Side-chain replacements in a minibinder against Cadherin-15

This site on a cadherin domain of human Cadherin-15 mixes exposed hydrophobic side chains with acidic and basic ones, spread over strands and loops. A binder, here a helical one of 78 residues, has to cover nonpolar surface without leaving the neighbouring polar groups buried and unpaired.

Target sequence: QENPLRTSLAEGAPPGTLVATFSARDPDTEQLQRLSYSKDYDPEDWLQVDAATGRIQTQHVLSPASPFLKGGWYRAIVLAQDDASQPRTATGTLSIEILEVNDHAP

Starting binder sequence: EMLYYEDKTAGMSREQRRAYYRRDLARVRRELREIRAEYAEAFKEGLSEKLAEAIADYYGRFIRIYEAEIALLERLLQ

A model of the two together, with the target as the first chain:
Amino acid sequence: QENPLRTSLAEGAPPGTLVATFSARDPDTEQLQRLSYSKDYDPEDWLQVDAATGRIQTQHVLSPASPFLKGGWYRAIVLAQDDASQPRTATGTLSIEILEVNDHAP
Amino acid sequence: EMLYYEDKTAGMSREQRRAYYRRDLARVRRELREIRAEYAEAFKEGLSEKLAEAIADYYGRFIRIYEAEIALLERLLQ
């Protein structure tokens, strides 16, 4: 439930798979801020971030040959920005472990 | 990132806040070590100049974020 976000997905996860939800909301001021969520860095353009909710979903199948998938991990940067005249930005890191699917066990 | 720690430690005593900061600092330092090891591993094989630049930019972004977090936590613990 925390920042930074660490989670896992099975390799070959289809488009539309929910990865995580990034929230920068102050829990004491529910519904008082308008936050817009976005991605700052996602080199494979693998993830889609819902601007209103911070839900993060895949939008294609990540290539296992990606140069950005190292040691089984893919990392991205997401942002939350308020709608003030001088907007403030919160940054979150997302680390996704890609788990091997054991379709041909031993 | 100062607002994050103010939110997470709301209602805590000074001693409880410092304990939280110390645990989080240990976590962030551990995660930074993991990221640095990944970066080093990525360069064990010969890389084209373009790929090397992309990999360096990718890991550099995360390293800078983690280093800033560490500096913040160290200030909070002074």

Every structure and every statement about binding here comes from computation rather than experiment. Each variant is made from the best design so far, and a replacement is carried forward only where stated.

1. E1D: predicted binding holds steady versus the starting design. The binder's N-terminal Glu1 only grazes target Thr91, and the shorter Asp is just as marginal against target Thr89, Ala90 and Thr91. Exchanging one loosely placed acid for another seems to matter little, and Glu1 stays.

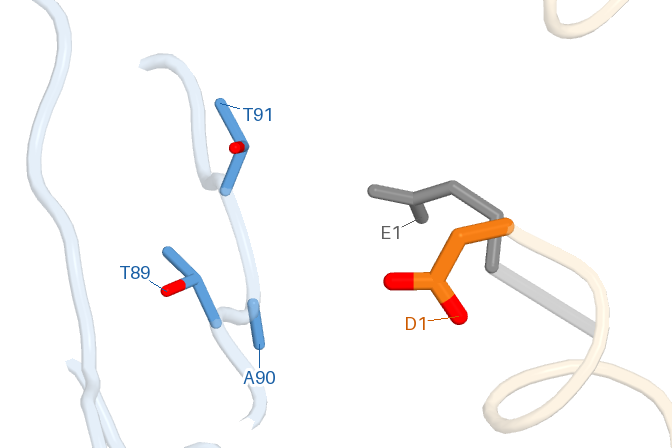
E1D beside target Thr89, Ala90 and Thr91, with the old side chain gray, the new one orange and target residues blue. Throughout, dashed lines are the polar contacts of just the one model drawn; the text follows the consensus of the predictions, so the two can differ.

2. D24Q, in helix 2, improves predicted binding. Neither Asp nor Gln keeps a steady contact with the target, so direct contacts do not explain the gain, although removing a negative charge may help. Elsewhere, binder Asp7 settles against target Arg25 and binder Tyr59 against target Lys70, while binder Asp57 loses its hydrogen bond to target Tyr41. D24Q is carried forward.

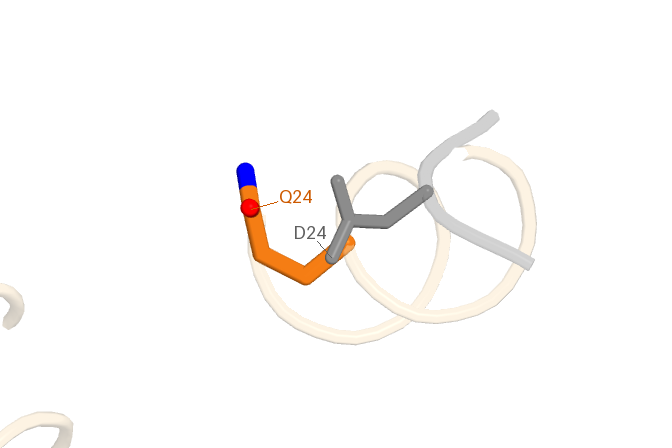
D24Q, with no target residue near enough to be drawn.

3. If we introduce F62R, we see far looser predicted binding. Binder Phe62, in helix 3, lies on a patch formed by target Tyr41, Arg75, Ala76, Ile77 and Thr93. The Arg variant cannot be placed on the target with confidence. A likely reason is that it puts a positive charge on largely nonpolar surface, next to the target's own Arg75.

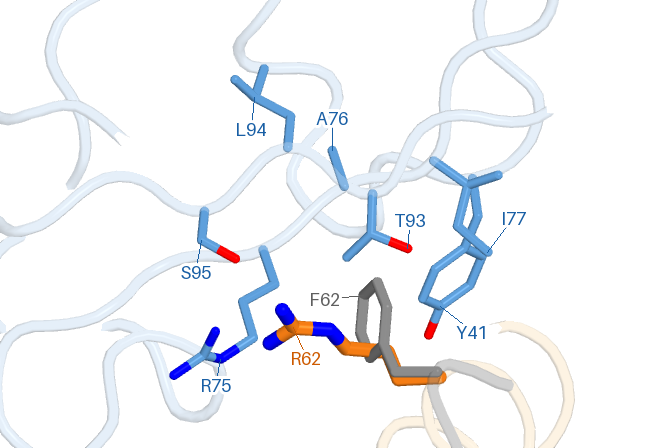
F62R laid onto the earlier design's pose, with target Tyr41, Arg75, Ala76, Ile77 and Thr93.

4. With the best design so far as the baseline, E31K lowers predicted affinity. Binder Glu31, in helix 2, hydrogen-bonds to target Asn3, whereas Lys rests on target Pro4. The salt bridge from binder Glu34 to target Arg6 also goes, suggesting that a positive charge is poorly suited to the neighbourhood of that arginine.

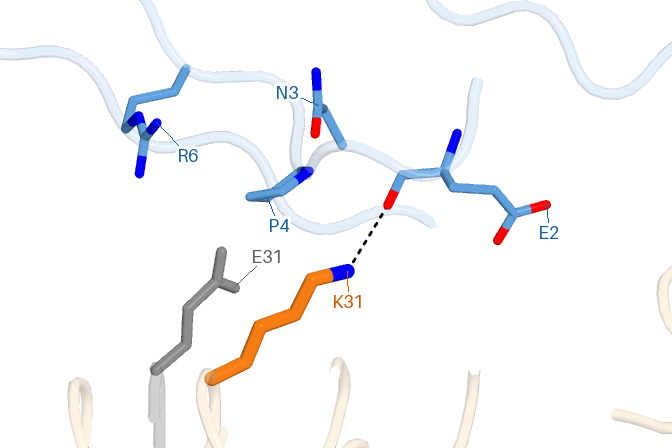
E31K with target Glu2, Asn3, Pro4 and Arg6.

5. Following F62Y, the modelled complex is far less stable. Tyr adds only a hydroxyl to the binder ring that covers target Ala76, Ile77 and their neighbours, yet no reliable binding arrangement emerges. The patch probably offers neither room nor a hydrogen-bond partner for that group. Together with F62R, this argues for a nonpolar side chain here.

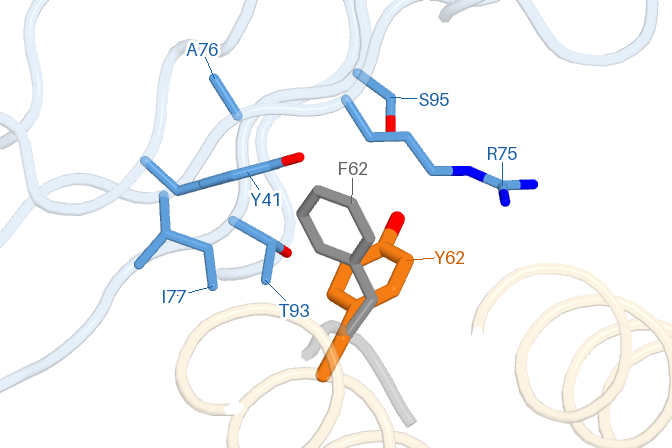
F62Y with target Tyr41, Arg75, Ala76, Ile77 and Thr93.

6. After L3V, the binder is predicted to hold the target more loosely than the best design so far does. Binder Leu3, in helix 1, sits against target Arg88, Thr89 and Ala90, while Val only brushes target Asp26, Pro27 and Arg88. Val appears too short to cover that strand, and its beta branch is also less suited to a helix.

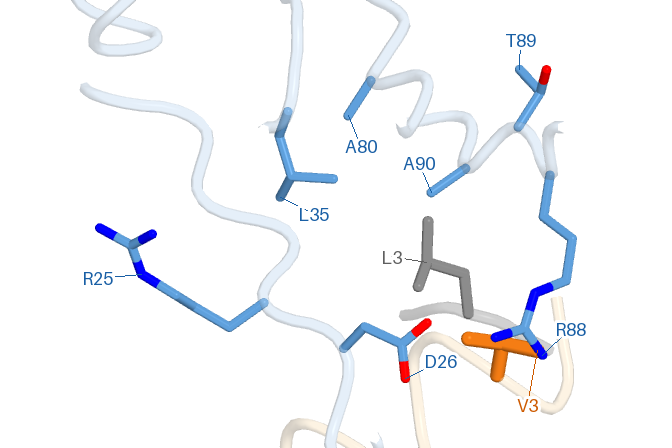
L3V with target Asp26, Arg88, Thr89 and Ala90.

7. Y59W: predicted binding deteriorates sharply. Binder Tyr59, in helix 3, leans on target Lys70, and the Trp variant has no trustworthy placement from which to read new contacts. The larger indole may be hard to accommodate beside this target loop.

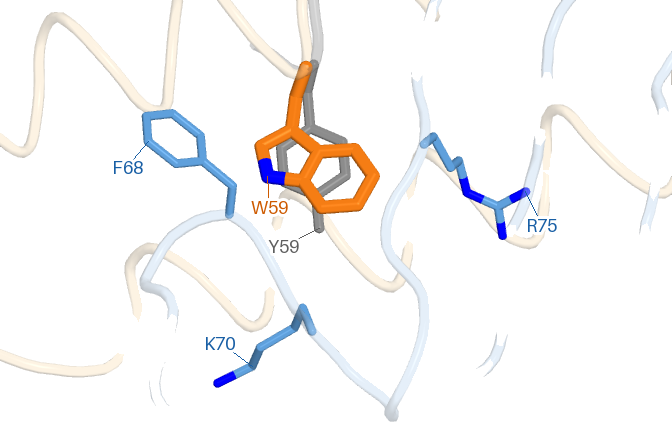
Y59W with target Phe68, Lys70 and Arg75.

8. E31Q impairs predicted binding. Like Lys before it, Gln gives up the hydrogen bond to target Asn3 and lies against target Pro4, and binder Tyr58 also loses its hydrogen bond to the backbone of target Phe68. Since Gln is nearly the same shape as Glu, the carboxylate is probably what matters.

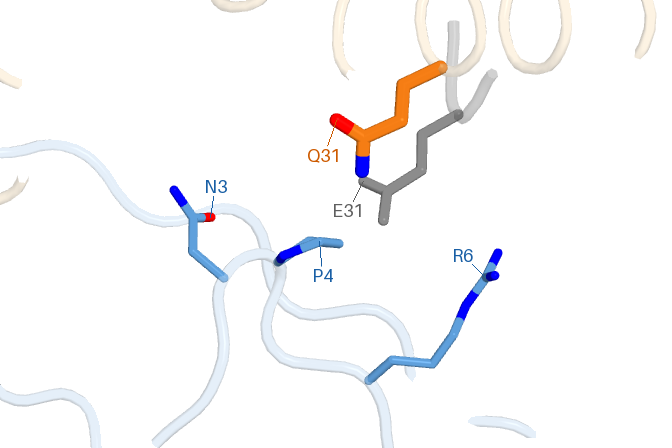
E31Q with target Asn3, Pro4 and Arg6.

9. If we introduce R27A, we see tighter predicted binding. Binder Arg27, in helix 2, hardly reaches target Asn3, whereas Ala fits against target Pro4. Binder Tyr4 and Gln24 both gain hydrogen bonds to the backbone of target Asn3, although helix 3 gives up some contacts. The small side chain plausibly lets the target's N-terminal segment come closer. R27A is carried forward with D24Q.

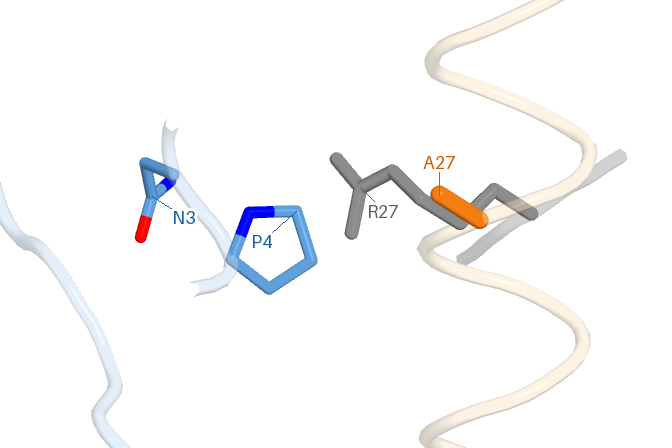
R27A with target Asn3 and Pro4.

10. With D24Q/R27A as the baseline, Y59W lowers predicted affinity. Here binder Tyr59 only skims target Lys70, and Trp makes fuller contact with it, so the contacts do not account for the loss. The penalty is milder than in variant 7, but Trp is disfavored in both backgrounds.

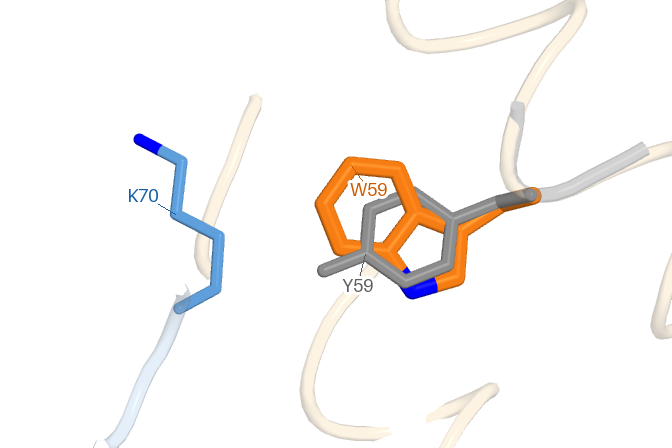
Y59W with target Lys70.

11. Following E31N, the modelled complex is far less stable. In this background, binder Glu31 forms salt bridges with target Arg6 and Arg75 and a hydrogen bond to target Ser95. Asn still touches target Pro4, but its only polar link is a hydrogen bond to target Arg6. Shorter and neutral, it apparently cannot serve both arginines.

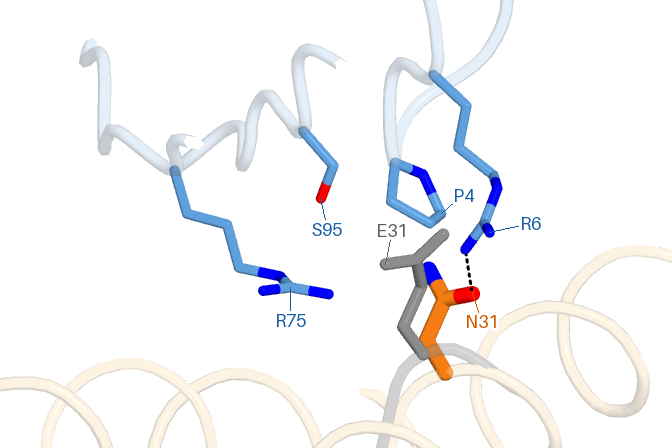
E31N with target Pro4, Arg6, Arg75 and Ser95.

12. After D7L, the binder is predicted to hold the target more tightly. Binder Asp7, in helix 1, lies against target Arg25. Leu instead reaches target Ala24 and Leu35, and its backbone hydrogen-bonds to target Gln31. Next to it, binder Lys8 gains a salt bridge with target Glu2. This nonpolar spot likely suits Leu better than a carboxylate, which is costly to strip of water. D7L joins the replacements carried forward.

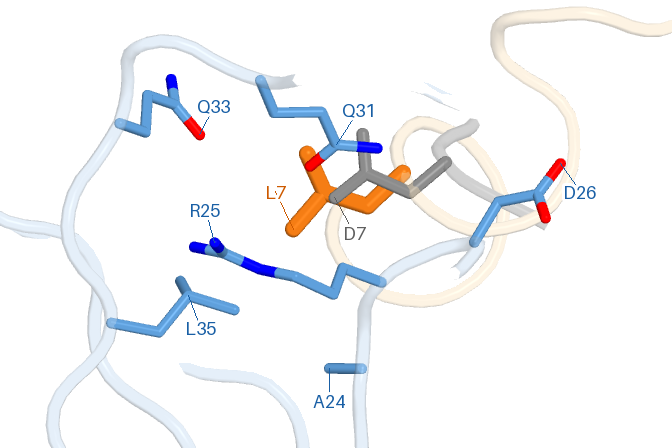
D7L with target Ala24, Arg25, Gln31 and Leu35.

13. V28Y: predicted binding holds steady versus the best design so far. Binder Val28, in helix 2, touches target Pro4, and Tyr keeps that contact while adding a hydrogen bond to target Asn3. However, binder Tyr4 loses its bond to the backbone of that same Asn3, and binder Tyr66 its bond to target Thr93. Gains and losses may cancel, and Val28 stays.

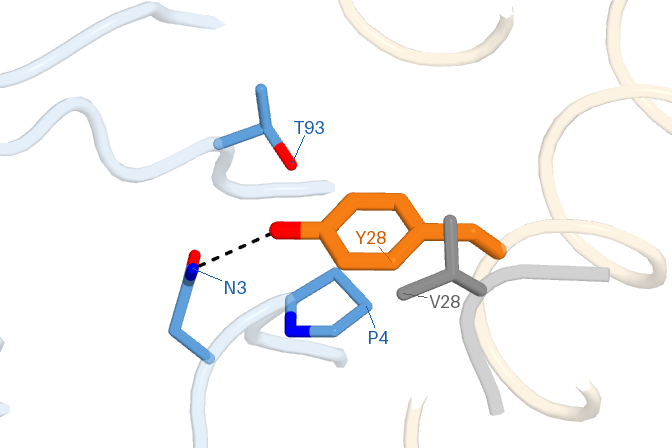
V28Y with target Asn3, Pro4 and Thr93.

14. Y4F, in helix 1, impairs predicted binding. Phe keeps the ring contacts with target Asn3, Phe22 and Ala24, but lacks the hydrogen bonds that binder Tyr4 makes to target Glu2 and the backbone of target Asn3. Binder Tyr20 and Glu69 also lose their bonds to this segment, so the hydroxyl seems to help organize a wider polar network.

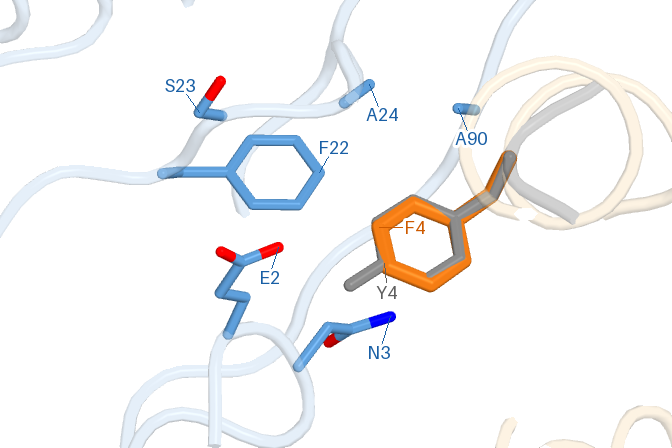
Y4F with target Glu2, Asn3, Phe22, Ala24 and Ala90.

15. If we introduce G11L, we see steady predicted binding. Gly11, in a binder loop, scarcely meets target Thr29, while Leu rests on target Asp28 and Thr29. Contact with this polar loop may be worth little, or may be offset as binder Lys8 loses its hydrogen bond to the backbone of target Arg25.

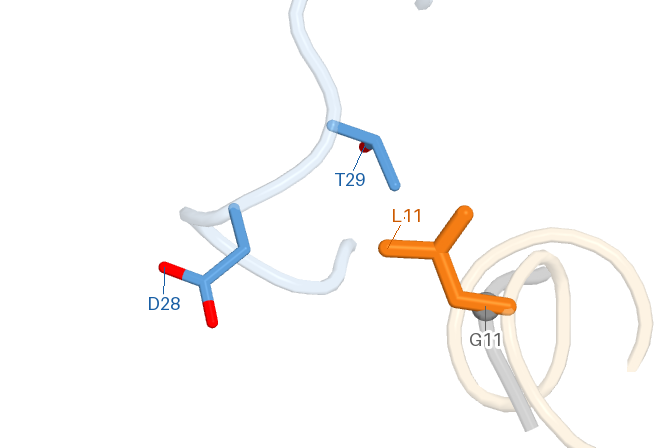
G11L with target Asp28 and Thr29.

16. Against the best design so far, E1P keeps predicted affinity at baseline. Binder Glu1 now hydrogen-bonds to target Thr91, and Pro trades that for a glancing contact with target Thr89. As with E1D, the terminal side chain appears to contribute little.

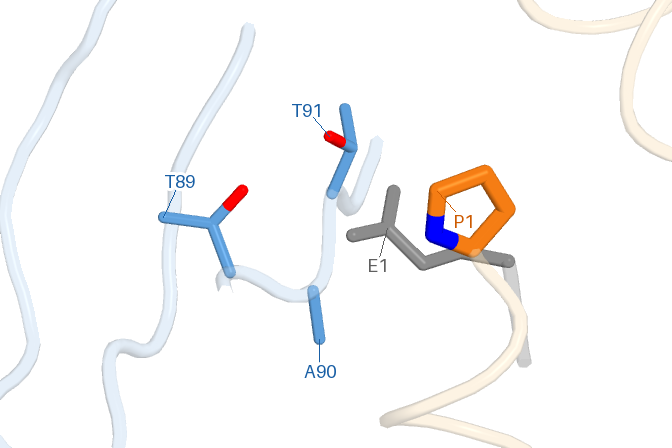
E1P with target Thr89, Ala90 and Thr91.

17. Following L3A, the modelled complex is less stable. Ala falls almost out of reach of target Arg88, Thr89 and Ala90, which binder Leu3 covers. Binder Leu7 also leaves target Leu35, and binder Lys8 loses its salt bridge with target Glu2. Because Ala is a good helix former, lost reach is the likelier explanation shared with L3V.

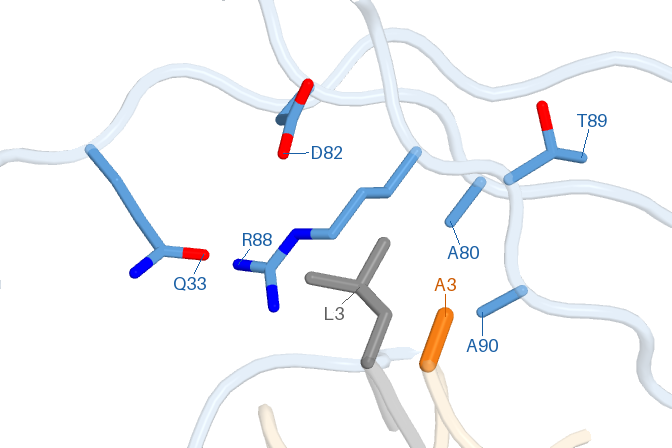
L3A with target Ala80, Arg88, Thr89 and Ala90.

18. After Q24E, the binder is predicted to hold the target more loosely. Binder Gln24 hydrogen-bonds to the backbone of target Asn3, which Glu only grazes, and binder Tyr4, Tyr20 and Glu69 lose bonds to the same segment. Glu lacks the amide's donor group. Since Asp also fares worse than Gln, negative charge may be unwelcome here, perhaps because of target Glu2.

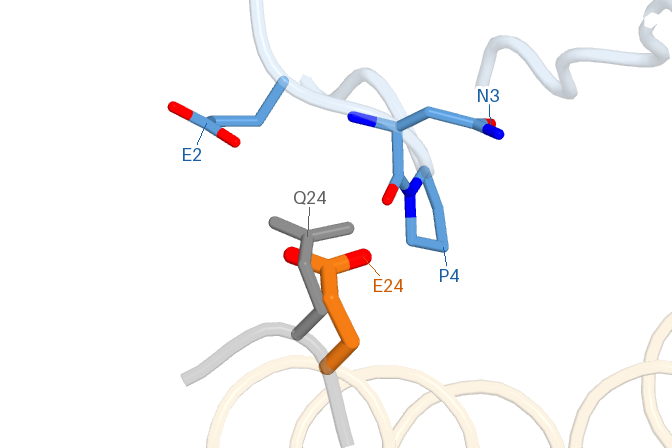
Q24E with target Glu2, Asn3 and Pro4.

19. Y58A: predicted binding holds steady. Binder Tyr58, in helix 3, spreads over target Tyr41, Phe68, Lys70 and Arg75, and Ala retains only the Tyr41 contact. Binder Glu38, Leu51 and Ala54 pick up target Lys70, Pro67 and Phe68 respectively, which may compensate. A side chain can touch much of the target and still be replaceable. Tyr58 stays.

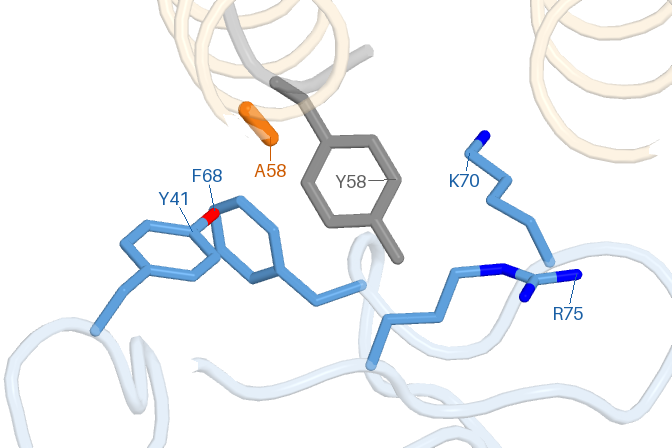
Y58A with target Tyr41, Phe68, Lys70 and Arg75.

The best design overall is D7L/D24Q/R27A. It is predicted to bind far better than the starting design, and its interface is modelled with confidence.

Final binder sequence: EMLYYELKTAGMSREQRRAYYRRQLAAVRRELREIRAEYAEAFKEGLSEKLAEAIADYYGRFIRIYEAEIALLERLLQ

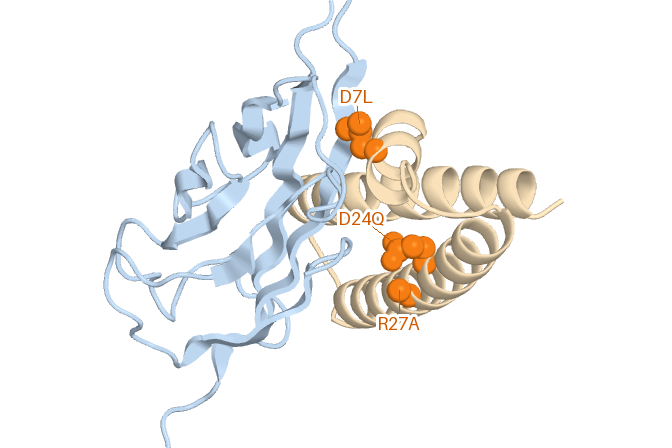
The whole final complex, with the target pale blue, the binder pale orange and the D7L/D24Q/R27A side chains as orange spheres.

The predictions favor a binder with two nonpolar anchors. In helix 3, Phe62 covers the patch around target Ala76 and Ile77. In helix 1, Leu3 reaches target Arg88 to Ala90, and Leu7 covers target Ala24 and Leu35. The target's N-terminal segment is best met by hydrogen bonds from binder Tyr4 and Gln24, with a small residue at binder position 27, while target Arg6 and Arg75 call for the carboxylate of binder Glu31.

On the binder, the predictions disfavor polar or charged groups at position 62, shorter side chains at 3, loss of the hydroxyl at 4, Asp at 7, either acid at 24, Arg at 27, loss of the negative charge at 31, and Trp at 59. Positions 1, 11, 28 and 58 tolerate the replacements tried, without a predicted gain.